The target was small ribosomal subunit protein bS6: MSKYESVYIARQDFSTAQVEALNEKLNETLVGLGATVAKTEYWGLRSLTYRVKKNRKGHYTLFQIDADKDAIAEYERQMRFNEDVLRQMTVKVDAFEEEQSAILRNRDERGSRGPRRSGPRQ

The starting nanobody, numbered sequentially along its chain: QLQLVESGGGLVQAGGSMRLSCAASGTDFALAMGWHRQAPGKQRELVAKIAGSATYYDDSVKGRFTISRDNTKNTVYLQMNSLKVEDTAVYYCAARVDLVSDETYWGQGTQVTVSS

The two are predicted to dock like this:
């Protein structure tokens, strides 16, 4: 068992509810492969540097996964054929961060949050 | 365009501490940020990375170095404790903006020299 962080991008035209349903289905897939999903974290709809399958934006979601290498390989194979998934990257990590990702946090401002901003386009 | 500016390097005695900073401009979203280093005559190697909610550390720095990120300043830090002569290198900040482009942006580097 090793620790993995997986980030994927879902189709722009999904609603938030549809992304949640997709994430539940992907969680069930991972669990069925013998993995444990320690965290699911939605990062919002964000602009893409290049268009992918006619999408200019996509819904980013993070999974933190405990799994063996074979489970990750099969998960990645299934993601490659999932029409709702624009991109996926899964990397082995040493440890999970328990706190909310920096992308979502408004640091050192006593609980207040600033708005998210898209990066500049090329 | 994304630009990365490192600061905080210099000369330090072995056993000492130093904090590196890297400020990013031109974007307020980066998928990953991190630090690489290159010692004379060696290949550039990953030292530490913060991506999403996870951190990675090279085995040679685990327990001594801490990476952190301040989204309000769009800045990544490397706190380096218990420094060794072997940590002497030019340290480079690196960033990746999103999953669609595999372009890595690099800073100009900052020298860290650890004397015995």
């Amino acid at each position: 068992m090793s620790k993995y962080e997986s980030v994927y991008i879902a189709r722009q035209d999904f609603s938030t509810a549809q992304v949640e349903a997709l994430n539940e289905k992907l969680n069930e897939t991972l669990v069925g492969l013998g993995a444990t999903v320690a965290k699911t974290e939605y990062w919002g709809l964000r602009s893409l540097t290049y268009r992918v399958k006619k999408n200019r934006k996509g819904h980013y979601t993070l999974f933190q996964i405990d799994a063996d290498k074979d489970a990750i390989a099969e998960y990645e194979r299934q993601m490659r054929f999932n029409e709702d998934v624009l991109r996926q990257m899964t990397v082995k990590v040493d440890a999970f961060e328990e706190e909310q990702s920096a992308i979502l946090r408004n640091r050192d401002e006593r609980g207040s949050r600033g708005p998210r901003r898209s990066g500049p386009r090329q | 365009q994304l630009q990365l500016v490192e600061s905080g390097g210099g000369l330090v005695q072995a056993g000492g501490s130093m904090r590196l900073s890297c400020a990013a401009s031109g974007t307020d979203f980066a998928l990953a940020m991190g630090w690489h280093r290159q010692a004379p005559g060696k290949q550039r190697e990953l030292v530490a990375k913060i991506a999403g909610s996870a951190t990675y550390y090279d085995d040679s720095v685990k327990g001594r170095f801490t990476i952190s990120r301040d989204n309000t300043k769009n800045t990544v830090y490397l706190q380096m404790n218990s420094l060794k002569v072997e940590d002497t290198a030019v340290y480079y900040c690196a960033a990746r903006v999103d999953l669609v482009s595999d372009e890595t942006y690099w800073g100009q580097g900052t020298q860290v020299t650890v004397s015995s």

All structures and binding outcomes described here were predicted by computation, and none was measured in an experiment.

The first variant carried S101L in the binder's CDR3 and was predicted to weaken binding relative to the start. The serine had rested against T49 and Y50 in a target loop, whereas the leucine variant could not be placed reliably. A branched hydrocarbon may suit this site less well than a compact polar group.

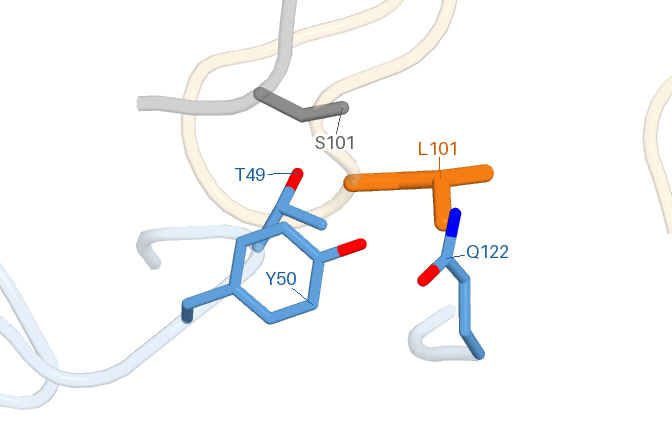
S101L overlaid on the earlier pose near target T49 and Y50, with the old side chain gray, the new one orange and target residues blue. The close-ups each come from a single predicted structure, whose polar contacts are dashed; the text goes by what most predictions agree on, which may be fewer bonds.

With D98S and E103R, both in CDR3, the modelled interaction got much weaker. Binder D98 had hydrogen-bonded to the side chain and backbone of target T49, while E103 had no steady partner. No dependable pose emerged. Serine may have been too short to keep those bonds, but the pair also made the loop more positive, and the effects were not separated.

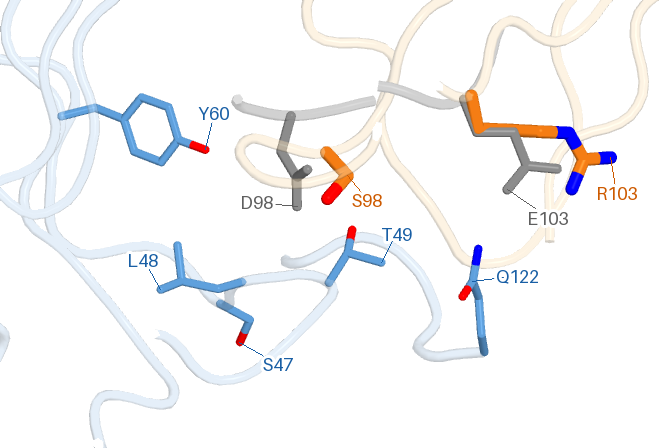
D98S and E103R overlaid on the earlier pose, with target S47, L48, T49 and Y60.

The CDR3 pair L99F and Y105S was inferior by the score, leaving the start as the running best. Binder L99 had lain against target V7, I9, Y60, R87 and M89, its backbone hydrogen-bonded to Y60; Y105 had made no consistent contact. A rigid ring might fit this largely nonpolar patch poorly, although the uncertain pose and the second mutation left the cause open.

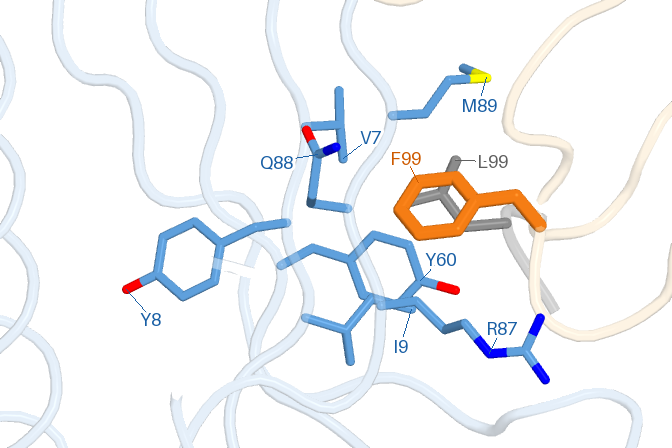
L99F among target V7, I9, Y60, R87 and M89.

S101N was predicted to strengthen binding and became the running best. Asparagine lay against target T49 and Y50, as serine had. Elsewhere, binder framework residue N71 gained packing against target I103 and a hydrogen bond to its backbone, while binder S53 lost a bond to target Q64. The contrast with leucine suggested a preference for a modest polar side chain, but the local contacts did not explain the gain.

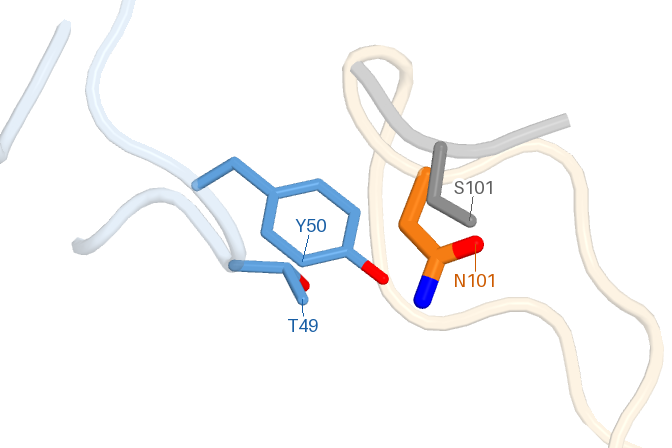
S101N beside target T49 and Y50.

For L99I with N101G, the predicted effect was negative, and the variant had no well-defined placement. Isoleucine keeps leucine's hydrophobicity but branches closer to the backbone, which could have spoiled the fit against target V7, I9 and M89. Glycine removed the side chain that had met target T49 and Y50. Either change could have been responsible.

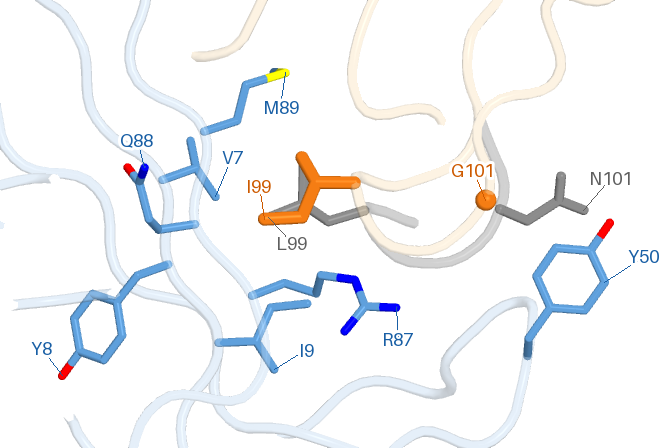
L99I and N101G with target V7, I9, Y50, R87 and M89.

Combining F29E in CDR1 with N101Y made the modelled interaction much weaker. Binder F29 had packed against target R46, Y60 and I103, and glutamate exchanged that broad aromatic surface for a charge. Tyrosine brought considerable bulk to the position beside target T49 and Y50. Lost packing and crowding were both plausible, but there was no trustworthy pose to distinguish them.

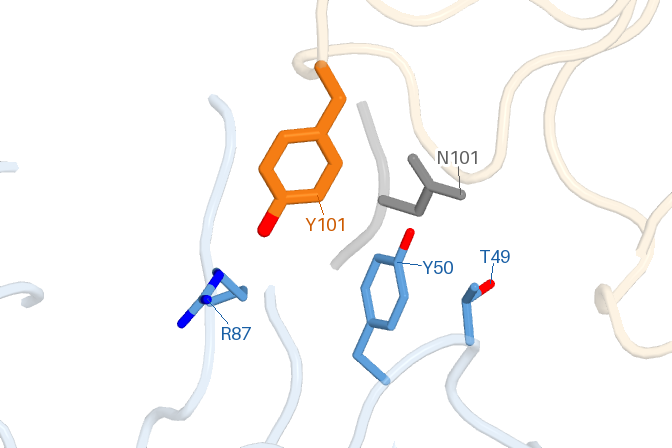
N101Y overlaid on the earlier pose, with target T49, Y50 and R87.

D28E in CDR1 together with L99R was far inferior by the score, and the binding geometry was unresolved. Binder D28 had only grazed target S47, and glutamate preserved its charge. Arginine was therefore the likelier cause, since it would bring a positive charge into a mostly hydrophobic patch next to target R87.

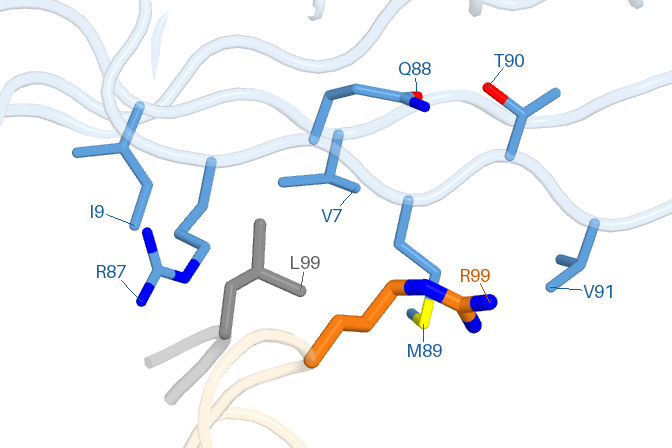
L99R overlaid on the earlier pose, with target V7, I9, R87 and M89.

The CDR2 mutations S53G and A54G had a positive predicted effect, and both joined N101 in the running best. Binder S53 had hydrogen-bonded to target E5 and touched target S101, while A54 had no steady contact. In the shifted pose, the backbone of G53 bonded to that of target E97, the backbones of G52 and G54 bonded to target E5, and binder T55 paired with the backbone of target D94. Binder L31 also reached target V7, though N71 lost its bonds to target A102 and I103. Glycine's conformational freedom probably helped the loop present its main chain, but neither mutation was tested alone.

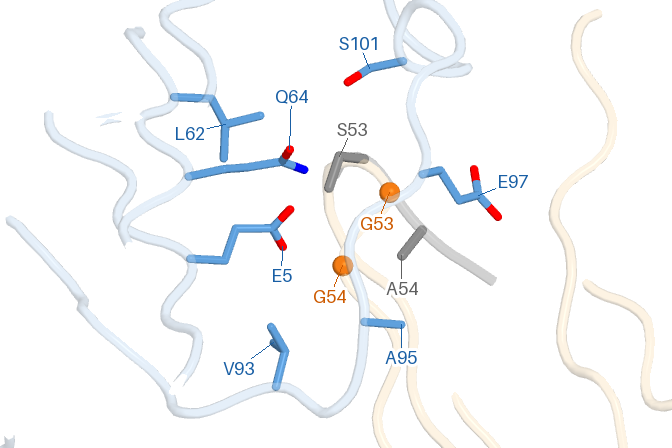
S53G and A54G with target E5, V93, E97 and S101.

G52R with T55S, in the same loop, was predicted to weaken binding greatly. Both original residues had bonded through their backbones, G52 to target E5 and T55 to target D94 and A95. The variant could not be positioned with confidence. Arginine's charge may have been costly to bury near target W43 and L62, or losing threonine's branch may have loosened the backbone pairing.

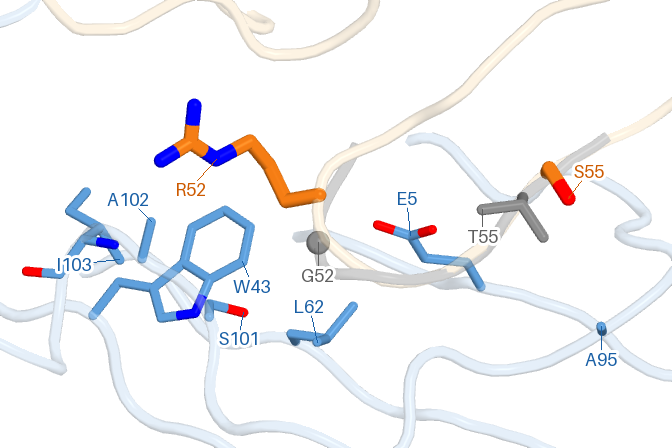
G52R and T55S with target E5, W43, L62 and A95.

L99S alone made the modelled interaction much weaker. Leucine had spanned target V7, Y8, I9, Y60, R87 and M89; serine kept only M89 and added a hydrogen bond to the backbone of target Q88. The pose shifted, moving binder L31 from target W43 to Y60 and M89 and taking binder V100 off target L48. The new bond apparently could not replace the hydrophobic surface that leucine had buried.

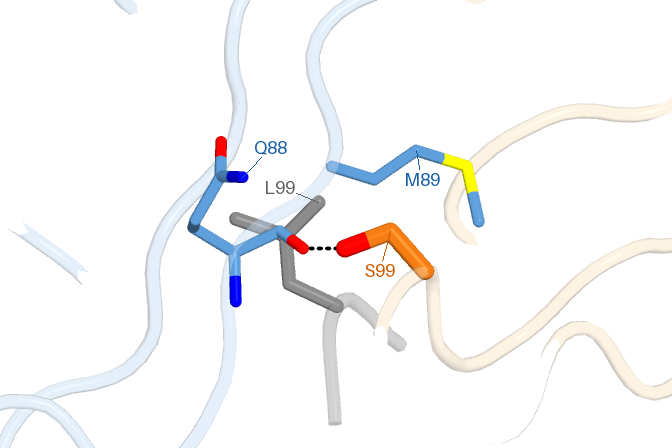
L99S beside target Q88 and M89, with the old binder overlaid on the new pose.

The predicted effect of G52Q with V100I was strongly negative. Glutamine kept the backbone bond to target E5, touched W43 and bonded to the backbone of I103. In CDR3, isoleucine retained valine's contacts with target L48, T49, Y50 and V52, added I9 and R87, and bonded through its backbone to Y50. However, binder D98 lost its bond to the target T49 backbone, L99 its bond to target Y60, and F29 its packing on target R46. The larger residues may have gained contacts at the expense of more valuable ones.

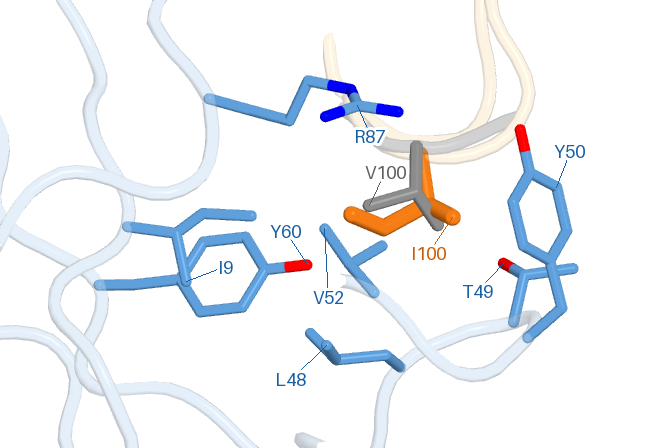
V100I among target I9, L48, T49, Y50, V52 and R87.

A variant bearing Y56R in CDR2 and V100Y was far inferior to the running best by the score. Binder Y56 had merely brushed target D94, whereas V100 had nestled against the target loop from L48 to V52. Tyrosine may have been too large there, although no reliable structure was obtained and the arginine could also have contributed.

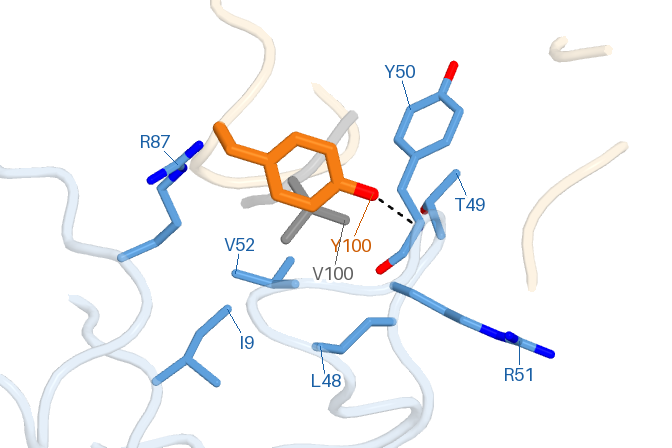
V100Y with target L48, T49, Y50, R51 and V52.

With F29R and G52F, the modelled interaction got stronger, and both mutations were carried forward. F52 kept the backbone bond to target E5 and packed against E5, V7, L62, M89 and V91, a mostly hydrophobic strand surface well suited to a ring. As the pose shifted, binder A51 met target V91 and binder R96 met target M89, while D98 lost its bond to the target T49 backbone. R29 gave up phenylalanine's packing on target R46 and Y60 and only skimmed A102 and I103, so F52 seemed the likelier source of the gain.

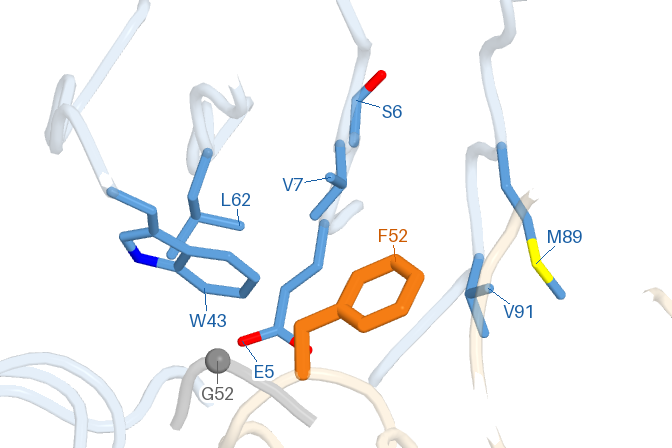
G52F among target E5, V7, L62, M89 and V91.

The reversal F52G, with R29 retained, was predicted to weaken binding sharply. Glycine bonded through its backbone to target E5 and S101, and binder G53 gained bonds to target E5 and E97. The ring's packing disappeared, however, along with the contacts of binder A51 and R96. This single mutation isolated the importance of F52 and suggested that extra backbone bonds were a poor substitute for covering the hydrophobic surface.

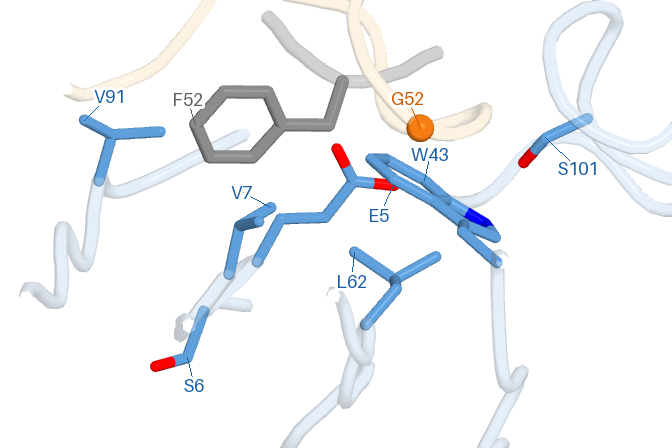
F52G with target E5, V7, L62, V91 and S101.

R29S with D98Y had a large negative predicted effect. Binder D98 had hydrogen-bonded to target T49; tyrosine instead lay against target Y60, while S29 left arginine's glancing contacts and bonded to T49. Binder F52 gained target W43 but lost V91, and binder V100 lost target V52. The aspartate may have helped seat CDR3 in a way that a bond from CDR1 could not.

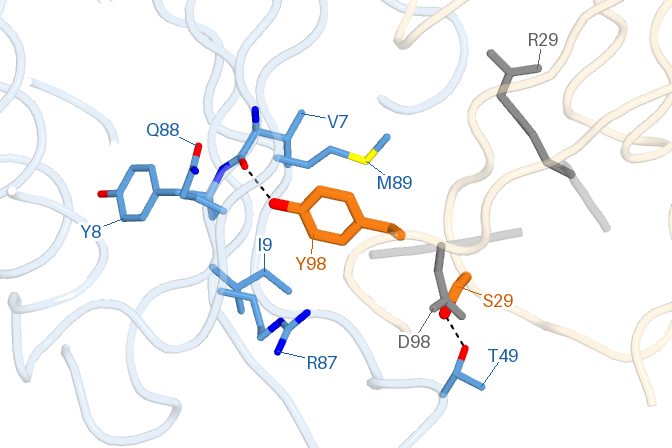
D98Y and R29S with target V7, I9, T49, R87 and M89.

The CDR2 pair A51F and T55V made the modelled interaction much weaker. Valine preserved threonine's backbone bonds to target D94 and A95, and F51 added target M89 to alanine's contact with V91. Binder F52, however, lost both M89 and V91 and touched target W43 instead. The adjacent rings probably competed for the same surface, though a cost from T55V could not be excluded.

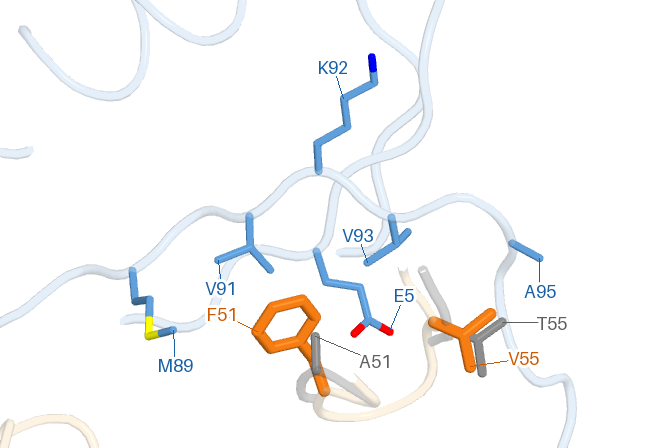
A51F and T55V with target M89, V91, V93 and A95.

The best design overall carried F29R, G52F, S53G, A54G and S101N and was predicted to bind far more strongly than the start: QLQLVESGGGLVQAGGSMRLSCAASGTDRALAMGWHRQAPGKQRELVAKIAFGGTYYDDSVKGRFTISRDNTKNTVYLQMNSLKVEDTAVYYCAARVDLVNDETYWGQGTQVTVSS

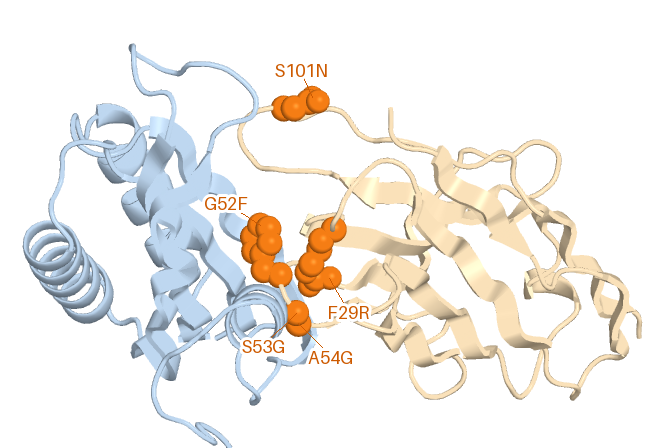
The final complex, with the target pale blue, the binder pale orange and side chains that differ from the start as orange spheres.

The predictions favored a binder that covered the target's hydrophobic strand surface with phenylalanine at position 52, against V7, L62, M89 and V91, and leucine at 99, against V7, I9, R87 and M89. Single mutations supported both anchors. Along the target loop from L48 to V52, the favored CDR3 had a hydrogen-bonding aspartate at 98, a compact valine at 100 and a polar asparagine at 101, although the evidence for 98 and 100 came only from paired mutations. In CDR2, a small residue at 51 and glycines at 53 and 54 accompanied backbone bonds from the loop to target E5, D94 and A95. Binder L31 on target W43 and a salt bridge from binder K62 to target D94 also featured in the confidently modelled final interface, but neither was varied.

The predictions disfavored stripping either anchor of its hydrophobic side chain or placing leucine at 101. Less directly, they argued against arginine at the anchors and extra bulk at 51, 98 or 100, especially where new contacts displaced those of neighboring residues.